# Designing a minibinder against CP12-3

How does a small protein grip a surface where a few oily side chains lie among many charged ones? It has to cover the nonpolar patches without stranding nearby charges away from water. That is the problem posed by this helical site on the chloroplastic Calvin cycle protein CP12-3 of Arabidopsis thaliana.

Target sequence: LMMVTKATAKYMGTKMREEKLSEMIEEKVKEATEVCEAEEMSEECRVAWDEVEEVSQARADLRIKLKLLNQDPLESFCQENPETDECRIYED

Starting binder, 79 residues: HSSLSEKAEREIKIVAKRFGLSPEVAKDLAEEADETDRDEFDFAVAELHKKHPKVSADRIENLLIIFKTIIELAKAAAQ

Computed backbone of the complex, before any changes:
């Protein structure tokens, strides 16, 4: 049973933000498609796709962070708190 | 399968140009997005990354989400 630690909470918070950005990408694509359907050469169409790219880049940055956290959340915690009982090799 | 509409293809070409994607990358992404459900994107990302290693896997996943959404919206608009 995994204990909720500072590293685990950080991973879950980052995961929630990544999922929200994924939903936002879909919402922004829908908005851009609708705006550009009216007029492909409009400033609003260009801005709408720029926003999609911005959200996409933000999600990509969070994905990198998640991969680092997902490797071993307990290991990250143990690097900070090596004395903690969860991080000790069983001796008794 | 060639279920991609002319509307979706045109919009994907425009978007690919805005994002600076080569025509080869854009074509492969559009085909995978059309044929692959979102819950199977992990496999599509791995295959696309092998073919196009200069495009990061995370960028490929984002582009699949974008292209899939375009394709779905075009299908909804058609009926």
């Amino acid at each position: 049973l995994m204990m909720v630690t500072k590293a685990t909470a950080k991973y879950m918070g980052t995961k929630m933000r990544e999922e929200k950005l994924s939903e936002m990408i879909e919402e922004k694509v829908k908005e851009a498609t609708e705006v550009c359907e009216a007029e492909e050469m409009s400033e609003e169409c260009r801005v709408a796709w720029d926003e999609v790219e911005e959200v996409s880049q933000a999600r990509a940055d969070l994905r990198i962070k998640l991969k680092l956290l997902n490797q071993d959340p307990l290991e990250s915690f143990c690097q900070e708190n090596p004395e903690t009982d969860e991080c000790r090799i069983y001796e008794d | 399968h060639s279920s991609l509409s002319e509307k979706a293809e045109r919009e994907i070409k425009i978007v690919a140009k805005r994002f600076g994607l080569s025509p080869e990358v854009a074509k492969d992404l559009a085909e995978e997005a059309d044929e692959t459900d979102r819950d199977e994107f992990d496999f599509a990302v791995a295959e696309l990354h092998k073919k196009h290693p200069k495009v990061s896997a995370d960028r490929i996943e984002n582009l699949l989400i974008i292209f899939k959404t375009i394709i779905e919206l075009a299908k909804a608009a058609a009926q």

All structures and outcomes here are model predictions, so experiments could tell a different story. Each step modifies the best design so far, called the reference, and is compared with it. Substitutions are always in the binder.

## Helix 4 and the target's central face

Is N to Q at position 62 favourable, given that the asparagine hydrogen-bonds to target S56 and R59? It is predicted to be neutral, and the reference stays. Glutamine keeps a bond to the S56 backbone and reaches target A60 but loses the side-chain bonds, perhaps an even trade.

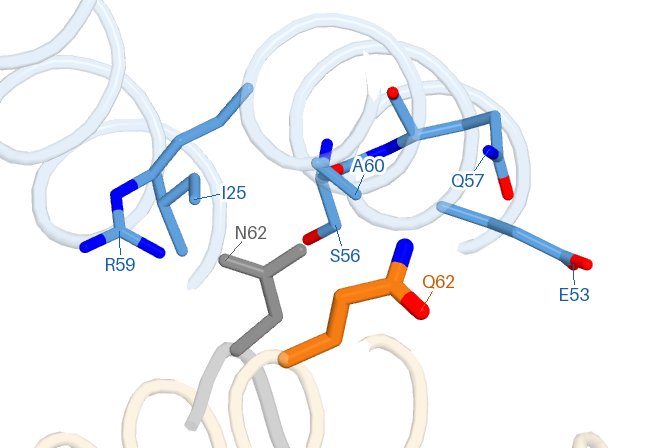
N to Q at position 62 near target S56, R59 and A60, with the old side chain gray, the new one orange and the target blue. Each close-up shows one of several predicted models, with close polar atoms joined by dashes; the text follows the consensus of the predictions, so the two can differ.

What is expected from R to Q at position 18, which rests against target R46 and W49, plus N to Y at position 62, beside target S56 and R59? Binding probably improves, and this becomes the reference. Q18 hydrogen-bonds to target D50 and the R46 backbone, while Y62 bonds to target E53 and covers S56 and A60. Either substitution could contribute.

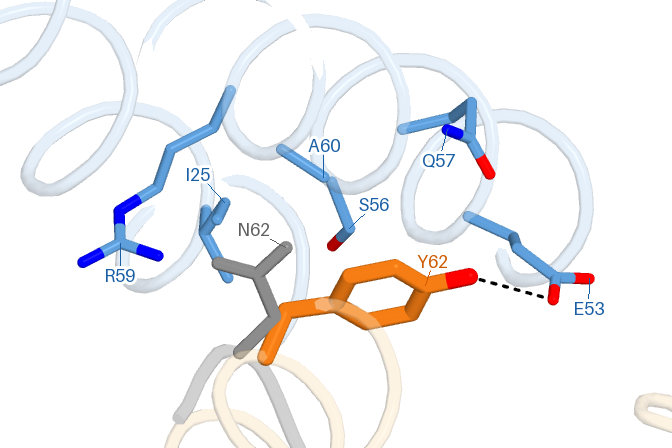
N to Y at position 62 near target E53, S56 and A60.

Does I to Q at position 66, which touches target V29 and V52, rate as positive, negative or null? Strongly negative, by prediction. No reliable binding arrangement emerges, suggesting that these valines need a nonpolar partner.

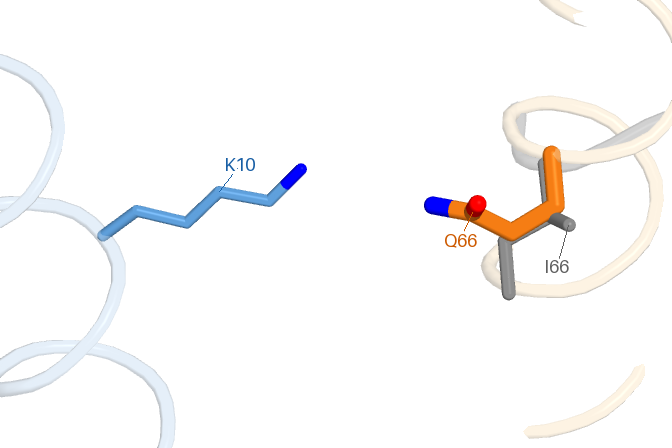
I to Q at position 66 with target K10, the old binder overlaid on the new pose.

Could binding gain from F to K at position 19, against target W49 and E53, with L to Y at position 73, against target V29 and K30? No, predicted binding falls sharply. The binder shifts, K19 pairs with target D50 and E53, and Y73 adds target T33. Salt bridges may not repay lost aromatic packing, though the bulkier tyrosine could also be responsible.

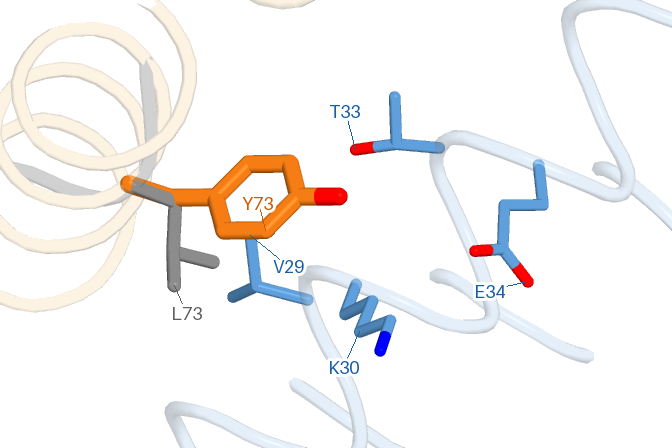
L to Y at position 73 near target V29, K30 and T33, the old binder overlaid on the new pose.

Is Y to Q at position 62 favourable, where the ring meets target E53, S56 and A60? No, it is modelled as unfavourable. Glutamine bonds to target Q57 and the S56 backbone but leaves E53, and probably covers this surface less well.

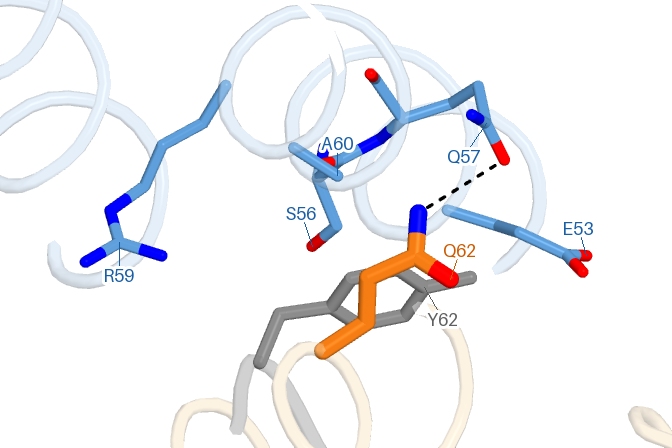
Y to Q at position 62 near target E53, S56 and Q57.

What should follow from Q to Y at position 18, bonded to target R46 and D50, with I to Y at position 65, which grazes target I25 and R59? Diminished binding is expected. Y18 keeps a D50 bond but leaves R46. Y65 bonds to target E26, which loses its salt bridge to binder R38, so the rings may displace useful polar contacts.

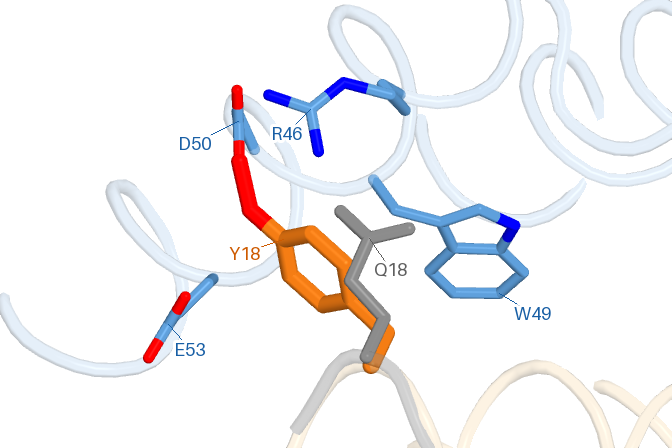
Q to Y at position 18 near target R46, W49 and D50.

How does Y to N at position 62 rate, replacing the ring against target E53, S56 and A60? Slightly negative in the prediction. Asparagine regains its bonds to target S56 and R59, which seem nearly to make up for the ring's packing.

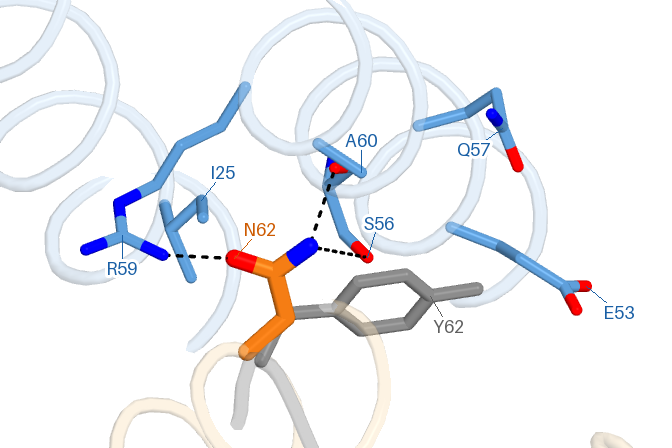
Y to N at position 62 near target S56, R59 and A60.

Could T to Y at position 69, on target E26 and V29, and L to W at position 73, on target V29 and K30, boost binding? No, a large loss is predicted. Y69 adds target I25, while W73 moves to target T33 and E37. Salt bridges to target E26 and K67 disappear, so the two rings together may be too bulky.

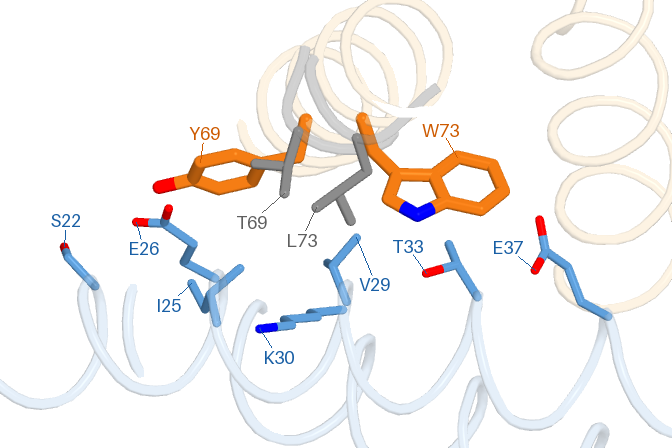
T to Y at position 69 and L to W at position 73 near target I25, V29 and T33.

## The polar and charged borders

Is Q to K at position 18, bonded to target R46 and D50, favourable alongside R to G at position 59, which pairs with target E53? No, the prediction is very unfavourable, with no dependable placement of the binder. Lysine might repel target R46, while glycine removes a salt bridge and may loosen helix 4.

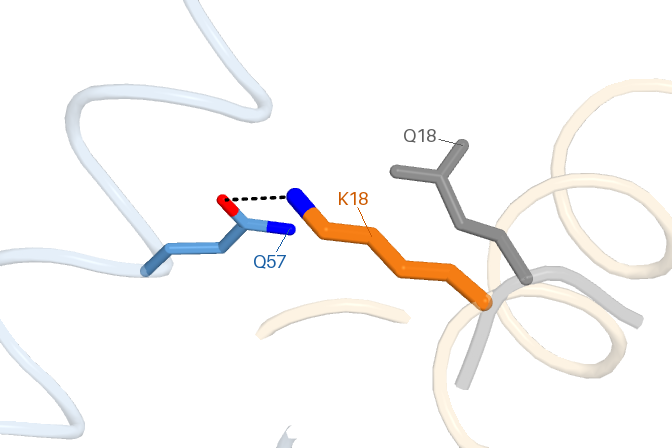
Q to K at position 18 with target Q57, the old binder overlaid on the new pose.

What is expected from E to N at position 11, hydrogen-bonded to target T33, with F to K at position 41, which has no steady target contact? Binding probably improves, and both enter the reference. N11 touches T33 without the bond, K41 sits near the like charge of target R59, and binder I65 settles against target I25 and R59. Removing negative charge near an acidic surface may help, but the contacts offer no clear explanation.

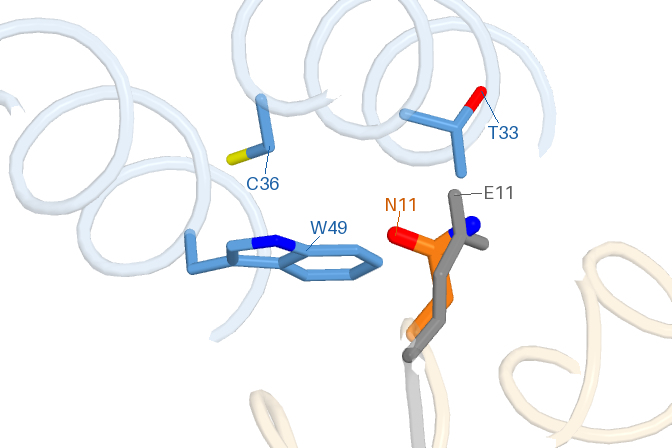
E to N at position 11 near target T33, C36 and W49.

Is Q to R at position 18, bonded to target D50 and the R46 backbone, positive, negative or null? Null, as computed, so glutamine stays. Arginine forms salt bridges with target D50 and E53, but binder R59 loses its own to E53, possibly cancelling the gain.

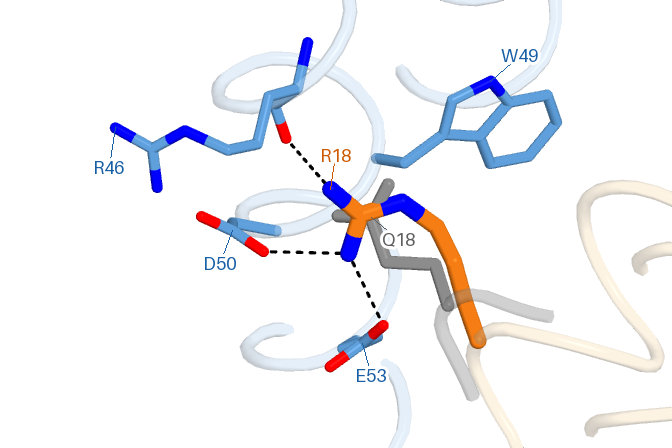
Q to R at position 18 near target R46, D50 and E53.

Could D to Q at position 58, which touches target A60 and R63 and pairs with K67, boost binding? Yes, predicted binding rises slightly, and this becomes the reference. Glutamine gives up the salt bridge but reaches target I64, so its extra length may matter more than charge.

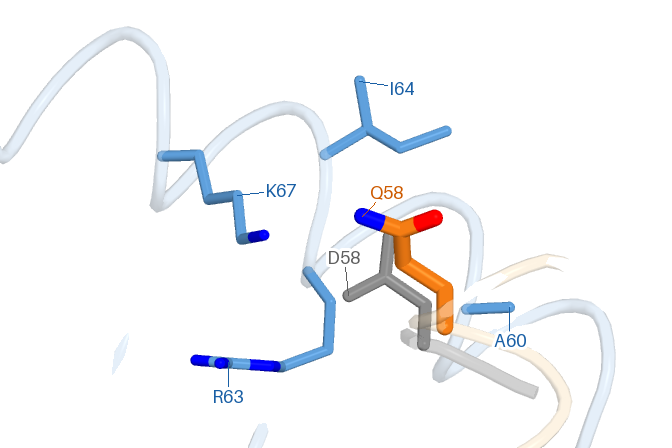
D to Q at position 58 near target R63, I64 and K67.

On this reference, is Q to R at position 18 favourable, with glutamine still bonded to target R46 and D50? It is again predicted to be neutral and is not kept. Arginine pairs with D50 but lies close to the positive R46, so attraction and repulsion may balance.

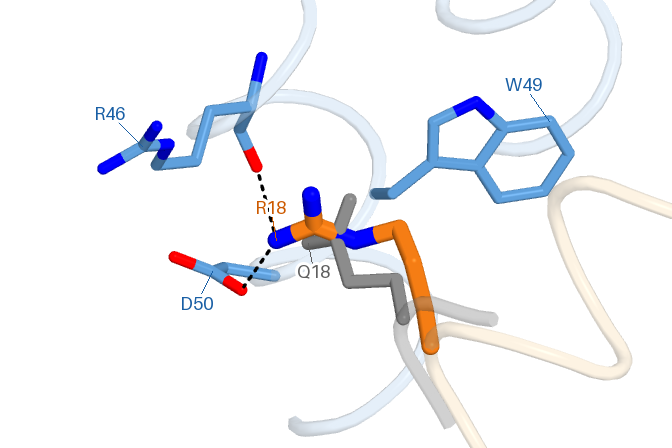
Q to R at position 18 near target R46, W49 and D50.

## Around target W49 and S56

What should come of Y to Q at position 62, on target S56 and A60, with I to V at position 70, on target W49? Greatly diminished binding is expected. Q62 bonds to target Q57 and the S56 backbone, while the shorter valine only brushes W49. Poorer packing at either position could be the cause.

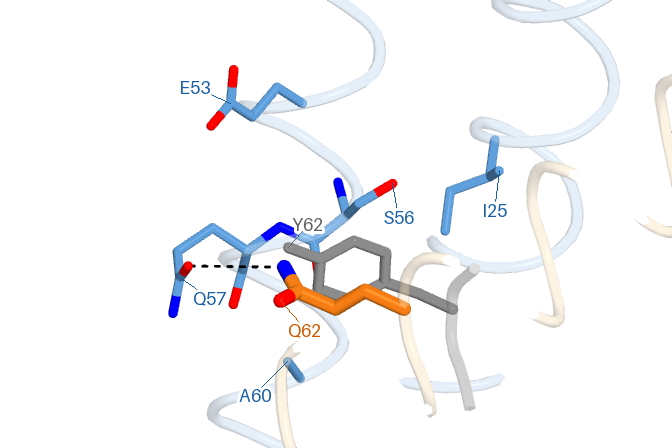
Y to Q at position 62 near target S56, Q57 and A60.

How does F to Q at position 19, against target W49 and E53, rate together with R to H at position 59, paired with target E53? Strongly negative, by prediction. Q19 bonds to E53 but leaves W49, and H59 finds no lasting partner. Both the lost ring and the lost salt bridge may count.

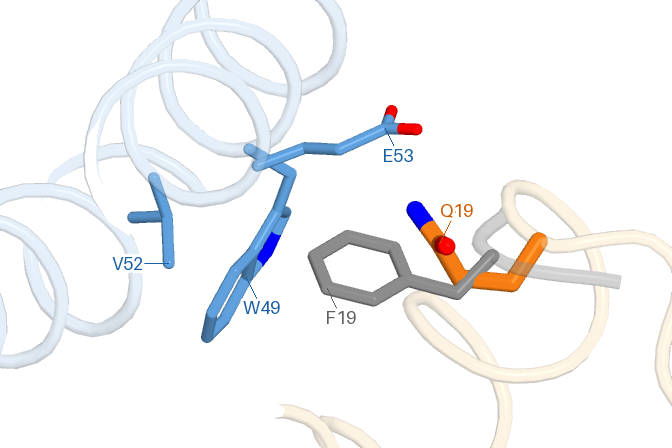
F to Q at position 19 near target W49, V52 and E53.

Could I to Y at position 66, on target V29 and V52, and I to H at position 70, on target W49, strengthen binding? No, modelled binding drops steeply. No convincing complex forms, perhaps because larger, more polar rings fit this nonpolar patch badly.

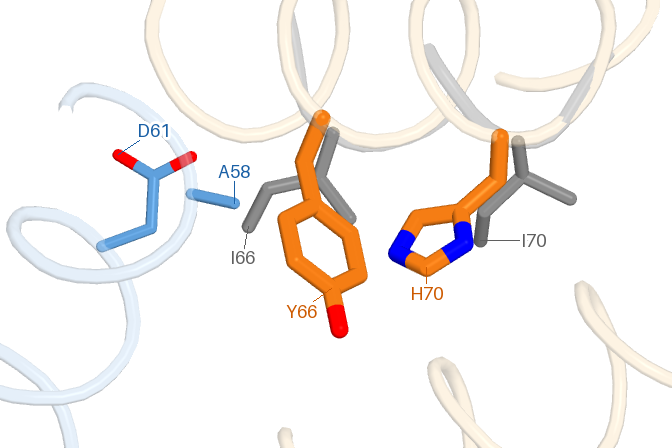
I to Y at position 66 and I to H at position 70 with target A58 and D61, the old binder overlaid on the new pose.

Is I to A at position 14, touching target E40, favourable with I to Q at position 70, touching target W49? No, the pair is predicted to be unfavourable. A14 makes no steady contact, and Q70 turns to target V29 and T33. Reduced nonpolar coverage is a plausible reason.

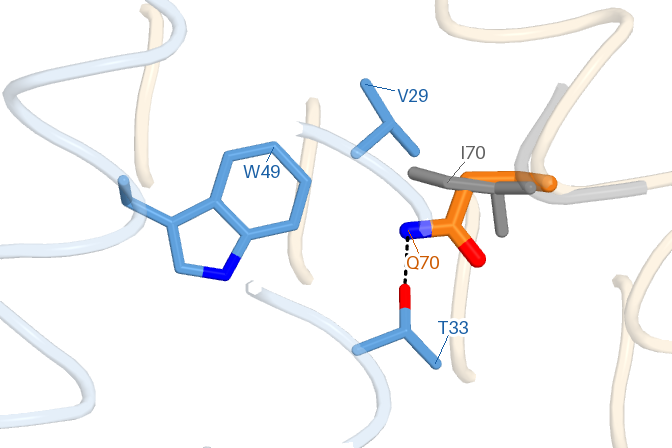
I to Q at position 70 near target V29, T33 and W49.

What is expected from Y to D at position 62, where the ring covers target S56 and A60? Probably much weaker binding. Aspartate gains salt bridges to target R59 and R63, but binder I65 loses its packing against target I25 and R59. The new pairs may not repay lost packing and the cost of taking a charge out of water.

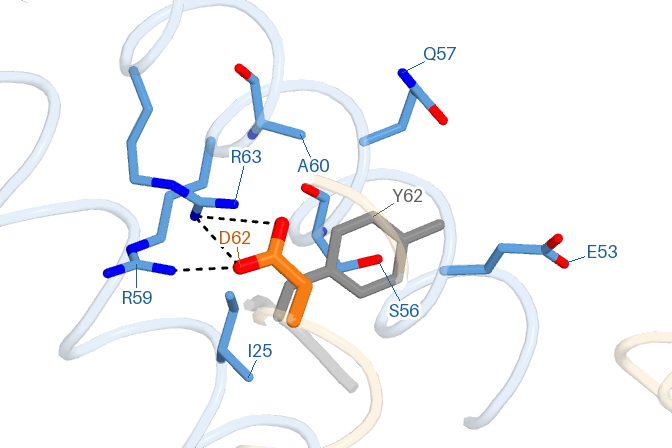
Y to D at position 62 near target S56, R59 and R63.

How does Y to Q at position 62 rate alone on this reference, with the ring still on target S56 and A60? Strongly negative, as modelled. Glutamine bonds to target Q57 but leaves A60, and binder F19 slips off target W49. This substitution could therefore explain the loss seen when it accompanies valine at position 70, leaving the valine's effect unknown.

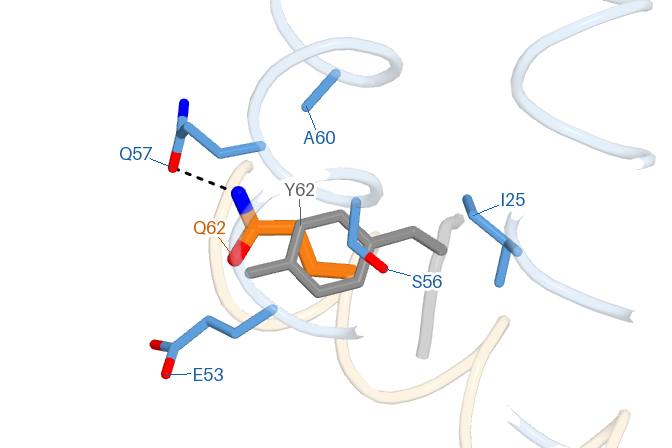
Y to Q at position 62 near target E53, S56 and Q57.

## The whole interface

The best design is predicted to bind far better than the start. It carries E to N at position 11, R to Q at position 18, F to K at position 41, D to Q at position 58 and N to Y at position 62.

Final sequence: HSSLSEKAERNIKIVAKQFGLSPEVAKDLAEEADETDRDEKDFAVAELHKKHPKVSAQRIEYLLIIFKTIIELAKAAAQ

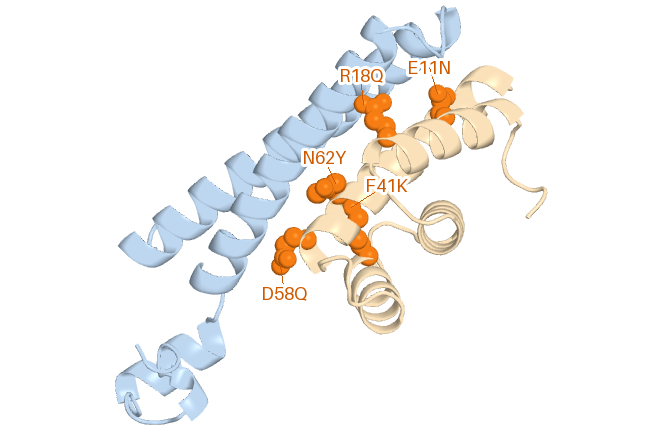
The final complex, with the target pale blue, the binder pale orange and side chains that differ from the start as orange spheres.

What does this target want from a binder? The predictions favour a nonpolar centre, with binder I66 against target V29 and V52. They also lean toward binder F19 and I70 against target W49 and modest side chains at positions 69 and 73, though that evidence comes from paired substitutions. At position 62 they favour tyrosine over target S56 and A60, with asparagine slightly behind and glutamine and aspartate poorer.

At the borders, glutamine and arginine are predicted to serve about equally at position 18, and glutamine slightly outdoes aspartate at position 58. Binder N11 and K41 are supported only as a pair, and binder R59 may be worth keeping opposite target E53. Above all, the predictions discourage crowding the centre with larger rings or trading its packing for extra hydrogen bonds and salt bridges.